Researcher: The target is a bacterial BrnT family toxin: MRITFDPTKRDKTLSERGLDFDDAALIFAGVTLEVEDTRKDYDEMRVICYGLLEGRMIVVGYTPRGADRHVFSMRKANEREQKRIAPLLKV

The starting nanobody, numbered sequentially along its chain, is: QVQLVESGGGVVQPGRSLRLSCAASGFSVNKSYMGWYRQAPGKQRELVASITSLFGVTNYADSVKGRFTISRDNSKNTMYLQMNSLKPEDTAVYYCATVRLEYGDVAPYWGQGTQVTVSS

Backbone model:
């Protein structure tokens, strides 16, 4: 499995949020919880992925492209998400 | 409306096998995160096995690797947990769970649980 992304979006997210899209690979290698994003009729399928990076809950947005995951968003989970999702990610 | 119903629990001797079922309605098991969790008395609920929505990537707790297998049957909209070589430490209530996106908010759903007891 490979990760792809738009370099401009990666640089902006790294600058503004301190999150590097390259680190999504570490998140995907751990325990994750994924939800298809059906809030809009997107051109491509979008997935919301919850996982852990250095003990912090991170939310990764990606579009599947064959065997690759095209990452378009990374952010910290908010407090509501942490409360709801943390029990599902405990091993 | 989303529903998850577990079945297949019981009392078995160590070394035997059980197959748990999680019948789902209101969503497709193949398009959703699905997980098996267990809770022993006095302990916190823990993840046993999970399968991701898209790529079908599985994850297992170290204590069950090589003994338990998670799977899905889309035609029956049902998830399974095959539990082989059962040990007394596997005694717990087993729950299936999924997660849905509702109004921009991620919401977990749990089944009612099925008891598994492994004793001589």
């Amino acid at each position: 499995m490979r990760i792809t992304f738009d370099p401009t979006k990666r640089d902006k997210t790294l600058s503004e949020r301190g999150l590097d899209f390259d680190d999504a690979a570490l998140i995907f290698a751990g325990v994750t919880l994924e939800v298809e994003d059906t809030r809009k009729d997107y051109d491509e399928m979008r997935v919301i992925c919850y996982g852990l990076l250095e003990g912090r809950m991170i939310v990764v947005g990606y579009t599947p492209r064959g065997a690759d995951r095209h990452v378009f968003s990374m952010r910290k989970a908010n407090e509501r998400e942490q409360k709801r999702i943390a029990p599902l990610l405990k091993v | 409306q989303v529903q998850l119903v577990e079945s297949g629990g019981g009392v078995v001797q160590p070394g035997r096998s059980l197959r748990l079922s999680c019948a789902a309605s209101g969503f497709s098991v193949n398009k959703s995160y699905m997980g098996w969790y267990r809770q022993a008395p006095g302990k916190q609920r823990e993840l046993v096995a999970s399968i991701t929505s898209l790529f079908g990537v599985t994850n297992y707790a170290d204590s069950v690797k090589g003994r338990f297998t998670i799977s899905r049957d889309n035609s029956k909209n049902t998830m399974y947990l095959q539990m082989n070589s059962l040990k007394p430490e596997d005694t717990a209530v087993y729950y299936c769970a999924t997660v849905r996106l509702e109004y921009g908010d991620v919401a977990p759903y749990w089944g009612q649980g099925t008891q598994v007891t492994v004793s001589s």

Modeller: All structures and binding outcomes here are computed predictions, not laboratory measurements.

Researcher: Compare Tyr33Pro/Ser53Lys with the start, our reference: which binds more tightly?

Modeller: The reference, by a large predicted margin. Binder Tyr33 rests against target Leu33, while binder Ser53 has no steady partner. The variant cannot be placed reliably, so neither substitution can be singled out.

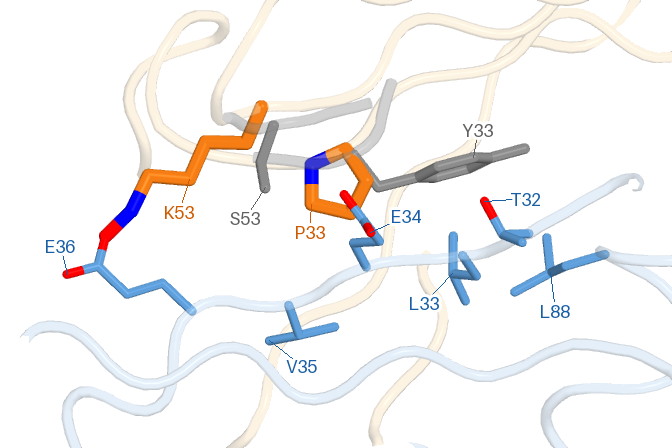
Tyr33Pro/Ser53Lys, with old side chains gray, new ones orange, and target residues including Leu33 and Glu34 blue. Here and below, any dashes link polar atoms that lie close in one sampled model; the discussion ignores those that don't recur across predictions.

Researcher: Does the nanobody bind better with Val57Trp/Val106Gln?

Modeller: No, it is predicted to bind far worse, with no dependable pose. Binder Val57 only grazes target Arg69, but Val106 nestles against target Tyr50 and Ile85. Polar glutamine may suit that patch poorly, though the bulky tryptophan could also contribute.

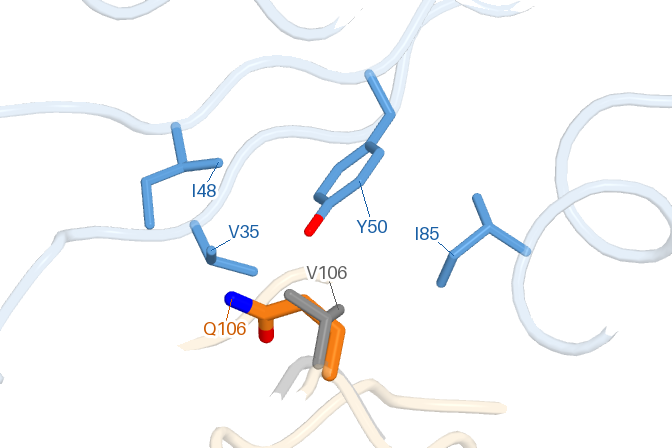
Val106Gln with target Val35, Ile48, Tyr50 and Ile85.

Researcher: How would you describe the impact of Val106Leu on binding?

Modeller: Negligible, the prediction suggests, so the reference stays. Leucine keeps valine's contacts with target Tyr50 and Ile85 and its backbone hydrogen bond to Arg84. It also reaches target Val35, while binder Pro108 loses Arg84. A slightly larger hydrophobic residue seems tolerated.

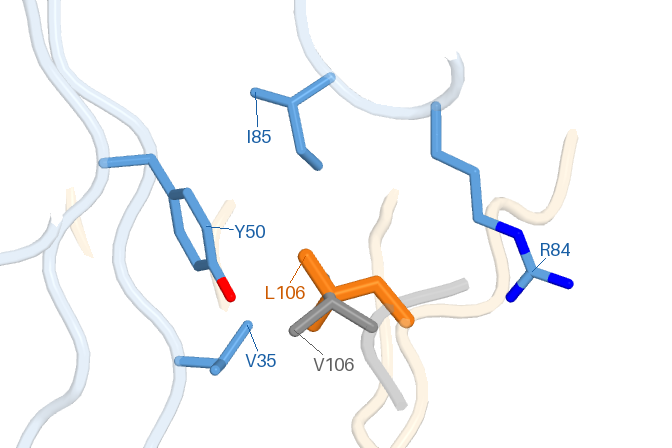
Val106Leu with target Val35, Tyr50, Arg84 and Ile85.

Researcher: Which binds more tightly, Tyr33Asn/Leu101Val or the reference?

Modeller: The reference is predicted to, by far. Binder Tyr33 covers target Leu33, and Leu101 lies against target Asp37, Arg39 and Ile48. Smaller replacements may not reach these partners, but the variant's placement is too uncertain to tell.

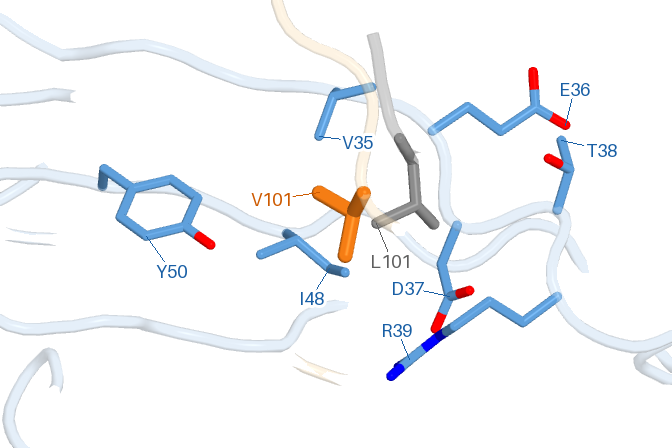
Leu101Val with target Asp37, Arg39 and Ile48.

Researcher: Is binding better with Ser53Thr/Pro108Tyr?

Modeller: No, it is expected to be worse. Binder Ser53 has no stable contact, whereas Pro108 sits against target Arg84 and Leu88. Tyrosine might not fit where compact proline does, although no trustworthy pose is available to confirm that.

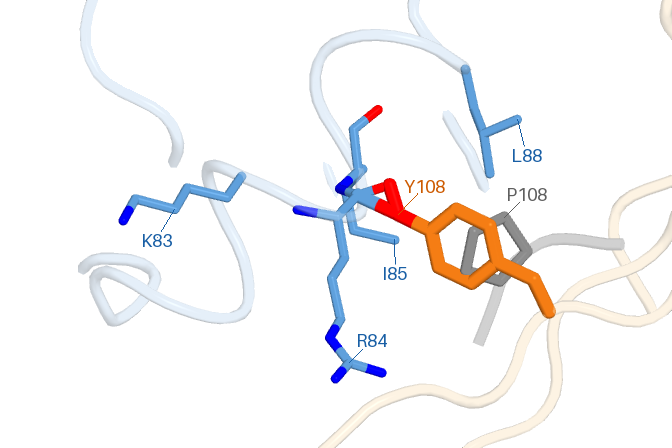
Pro108Tyr with target Arg84, Ile85 and Leu88.

Researcher: What impact does Thr52Gly/Val57Ile have?

Modeller: Probably negligible, as modelled, and neither substitution is kept. Glycine gives up threonine's contact with target Glu34, and isoleucine, like valine, only brushes target Arg69. Binder Val99 and Val106 pick up target Ile85 and Glu81 respectively, which may compensate.

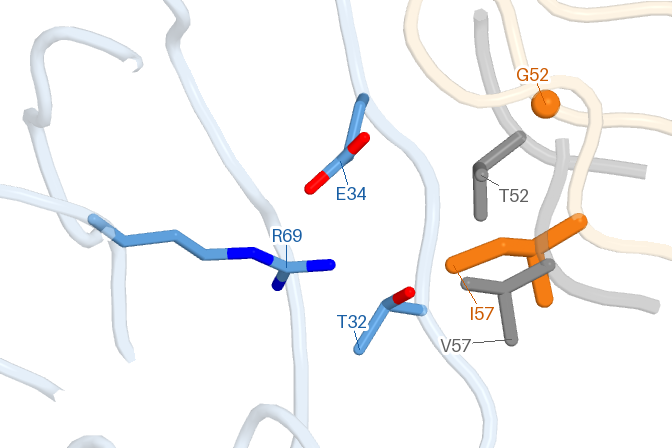
Thr52Gly/Val57Ile with target Thr32, Glu34 and Arg69.

Researcher: Compare Asn59Arg/Leu101Asp with the reference: which holds the target more tightly?

Modeller: The reference, in the prediction. Binder Arg59 hydrogen-bonds to the backbone of target Gly30 and leans on Val31, both of which asparagine hardly touches. However, binder Asp101, though still against target Ile48, brings negative charge near Asp37, where repulsion is plausible. Binder Thr52 and Val106 also lose packing.

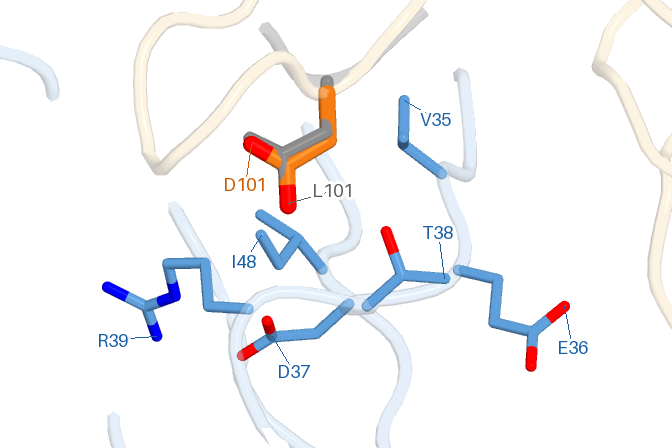
Leu101Asp with target Asp37, Arg39 and Ile48.

Researcher: Does Val99Leu/Val106Asp improve binding?

Modeller: No, computed binding is worse. Binder Leu99 extends valine's contact with target Leu33 and Val35 to Ile85 and Leu88. Binder Asp106 forms salt bridges with target Arg80 and Arg84, but abandons Tyr50 and Ile85, while binder Asp105 loses its Arg84 bridge. The new charge pairs may not repay those losses.

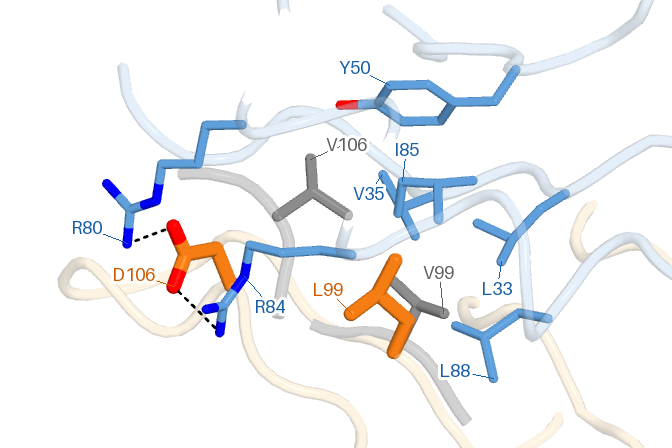
Val99Leu/Val106Asp with target Leu33, Tyr50, Arg80, Arg84 and Ile85.

Researcher: How would you describe the effect of Val99Gly/Asp105Tyr?

Modeller: Most likely negative, according to the prediction. Glycine loses most of valine's contact with target Leu33 and Val35. Tyrosine lies against target Arg84 but cannot reproduce aspartate's salt bridges to Arg80 and Arg84, and binder Val106 loses its backbone hydrogen bond. Either substitution could be responsible.

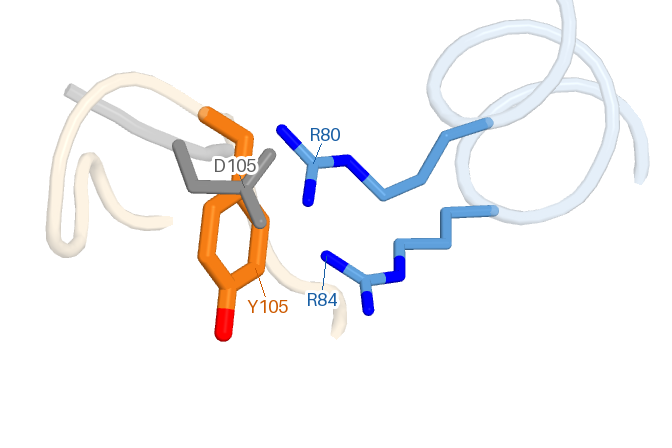
Asp105Tyr with target Arg80 and Arg84.

Researcher: Between Val99Gln/Gly104Asp and the reference, which binds more tightly?

Modeller: The reference, by a wide computed margin. Binder Val99 meets hydrophobic target Leu33 and Val35, while Gly104 skims target Arg39. Added polarity or reduced loop flexibility might hurt, but the variant has no reliable pose to inspect.

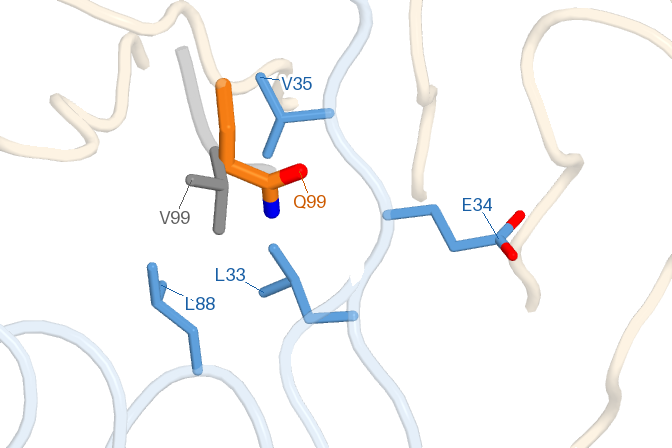
Val99Gln with target Leu33, Val35 and Leu88.

Researcher: Does the nanobody bind better with Asn59Glu/Leu101Arg?

Modeller: No, predicted binding is worse. Glutamate loses asparagine's faint contact with target Gly30 and Val31. Arginine exchanges leucine's packing for a hydrogen bond to target Tyr50 and approaches target Arg39 and Arg75, which may repel it.

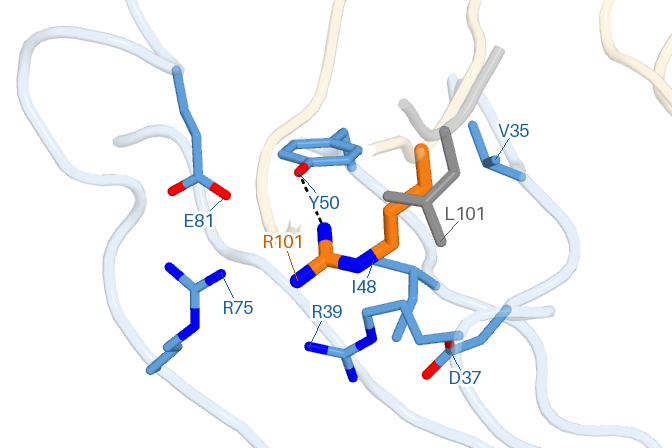
Leu101Arg with target Arg39, Tyr50 and Arg75.

Researcher: What is the impact of Thr52Ala/Val106Asn?

Modeller: Probably negative, as modelled. Alanine retains little of threonine's contact with target Glu34. Asparagine still touches target Tyr50 and hydrogen-bonds to it, but loses Ile85 and the backbone bond to Arg84. The added polar interaction apparently cannot offset these losses.

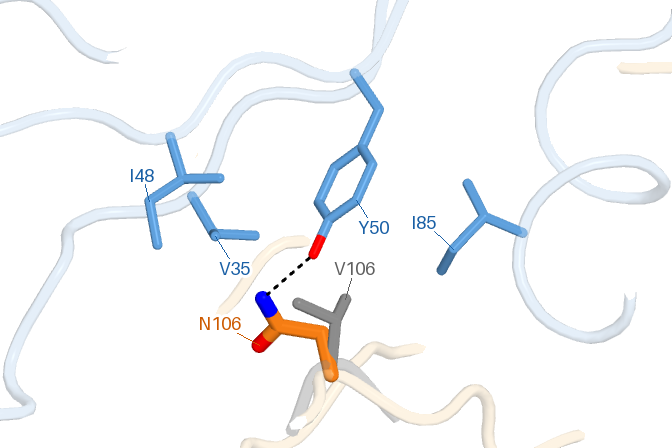
Val106Asn with target Val35, Tyr50 and Ile85.

Researcher: Compare Ala107Ile with the reference: which binds more tightly?

Modeller: The Ala107Ile design is predicted to, and it becomes the reference. Alanine scarcely reaches target Arg84, whereas isoleucine settles against it, plausibly covering the arginine's hydrocarbon stem. Binder Val106 gains contact with target Val35 but loses its backbone bond to Arg84.

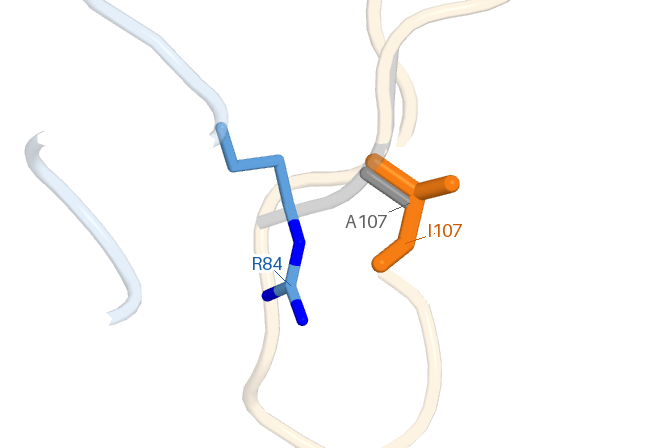
Ala107Ile with target Arg84.

Researcher: Is binding better with Leu54Val/Arg100Gln?

Modeller: Yes, modelled binding is better, and both substitutions join the reference. Binder residue 54 shifts from target Met45 and Val47 to Val47 and Pro64, and neighbouring Phe55 gains target Ala67. Glutamine lightly touches target Val35, whereas arginine has no steady partner. The fit around 54 may be snugger, but credit cannot be divided.

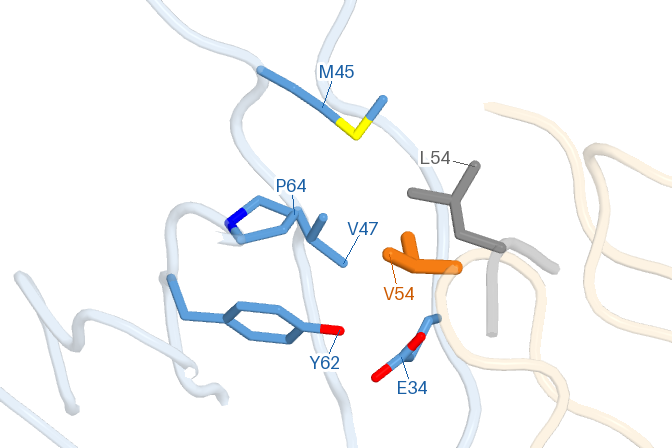
Leu54Val with target Met45, Val47 and Pro64.

Researcher: How would you describe the impact of Leu101Arg alone?

Modeller: Negative, the prediction suggests. Arginine forms a salt bridge with target Asp37, but loses leucine's contact with Ile48 and presses positive charge against target Arg39. With both charges nearby on the target, a charged side chain here seems to risk repulsion whatever its sign.

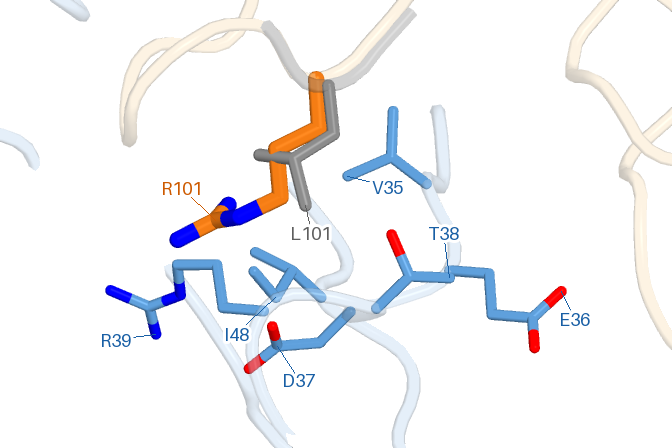
Leu101Arg with target Asp37, Arg39 and Ile48.

Researcher: Which binds more tightly, Asp105Glu/Ile107Tyr or the reference?

Modeller: The variant is expected to, and it becomes the reference. Binder Asp105 bridges only to target Arg80 in the outgoing reference; glutamate also reaches Arg84, perhaps through its extra length. Tyrosine, like isoleucine, rests on that arginine. Binder Val54 and Val106 gain backbone hydrogen bonds to target Glu34 and Arg84 respectively. Neither substitution's effect is isolated.

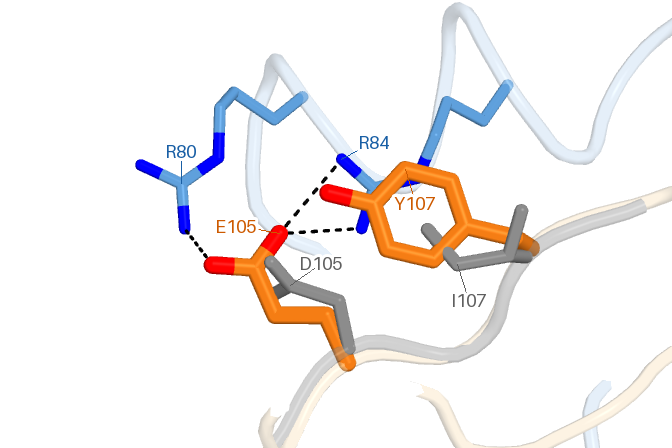
Asp105Glu/Ile107Tyr with target Arg80 and Arg84.

Researcher: Does Ser53Thr/Phe55Leu improve binding?

Modeller: No, it is predicted to weaken it. Binder Phe55 spreads across target Tyr62, Pro64, Ala67 and Arg69, while leucine merely grazes Gly66 and Arg69. Threonine touches target Glu34, but the hydrogen bonds that binder Ser53 and Val54 make to it disappear. Both the ring and those bonds may matter.

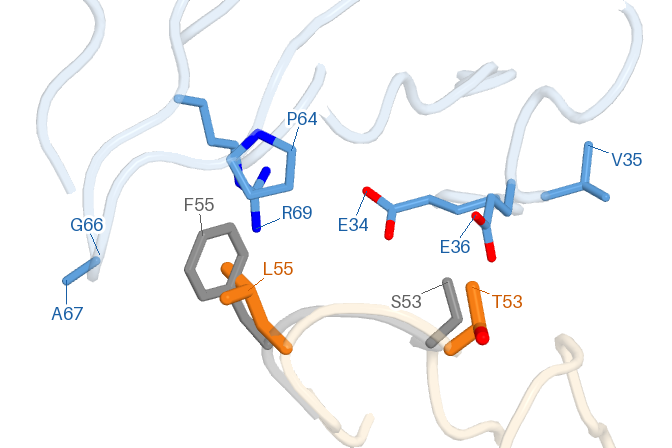
Ser53Thr/Phe55Leu with target Glu34, Pro64, Ala67 and Arg69.

Researcher: What effect does Val54Phe/Pro108Glu have?

Modeller: Strongly negative, as computed. Phenylalanine reaches target Met45 and keeps Pro64, but loses Val47 and the backbone bond to Glu34. Glutamate hardly meets target Arg84 and Leu88, where proline fits closely. Bulk at one position and charge at the other may both disturb the fit.

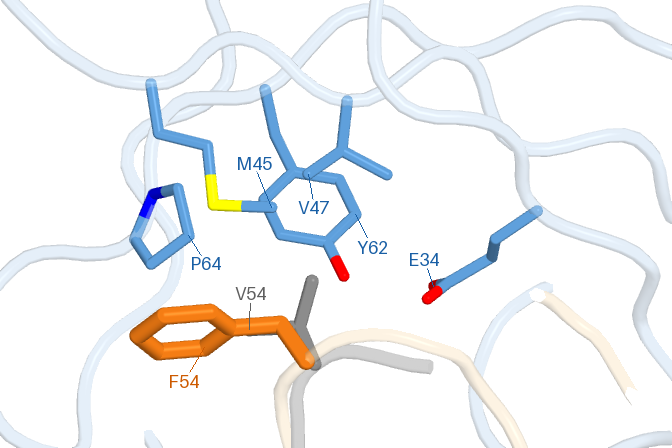
Val54Phe with target Glu34, Met45, Val47 and Pro64.

Researcher: Compare Leu101Ser with the reference: which binds more tightly?

Modeller: The reference is predicted to. Leucine lies along target Asp37, Thr38 and Arg39, whereas serine contacts Val35 instead. It is probably too short to cover that loop.

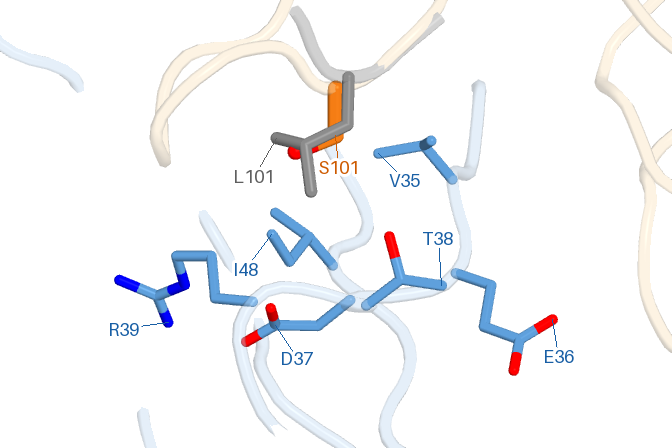
Leu101Ser with target Val35, Asp37, Thr38 and Arg39.

Researcher: Which design is best overall?

Modeller: The one carrying Leu54Val/Arg100Gln/Asp105Glu/Ala107Tyr, which has a confidently modelled interface and is predicted to bind far better than the start: QVQLVESGGGVVQPGRSLRLSCAASGFSVNKSYMGWYRQAPGKQRELVASITSVFGVTNYADSVKGRFTISRDNSKNTMYLQMNSLKPEDTAVYYCATVQLEYGEVYPYWGQGTQVTVSS

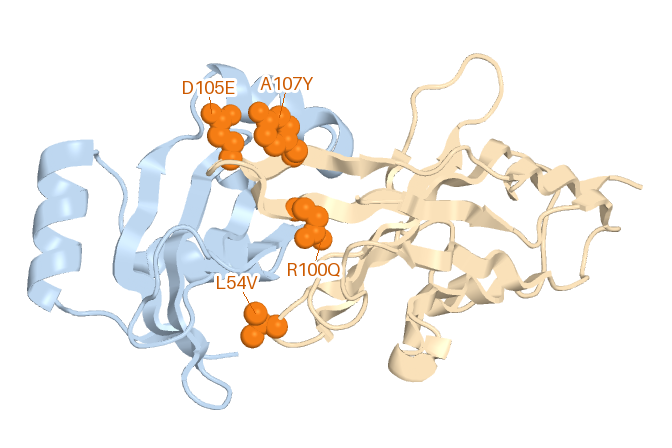
The final complex, with the target pale blue, the binder pale orange, and side chains differing from the start as orange spheres.

Researcher: What does this target want from a binder?

Modeller: In CDR3, the predictions favor an acidic residue at 105 facing target Arg80 and Arg84, isoleucine or tyrosine at 107 against Arg84, and proline at 108 against Arg84 and Leu88. They also favor hydrophobic side chains nearby: valine at 99 on target Leu33, leucine at 101 along target Asp37 to Arg39, and valine or leucine at 106 on target Tyr50.

In CDR2, the favored design has Ser53 and the backbone of compact Val54 hydrogen-bonding to target Glu34, with aromatic Phe55 beside target Tyr62 and Pro64. Elsewhere, binder Tyr33 covers target Leu33, and framework Tyr37 and Trp110, never varied, meet target Leu88. Binder positions 52 and 57 tolerate at least some change.

The predictions argue against charged or small residues at 101, polar ones at 106, and loss of the acid at 105 or the rings at 33, 55 and 108. Apart from 101, those warnings rest on paired substitutions and are less certain. They also caution against trading hydrophobic packing for a new salt bridge or hydrogen bond.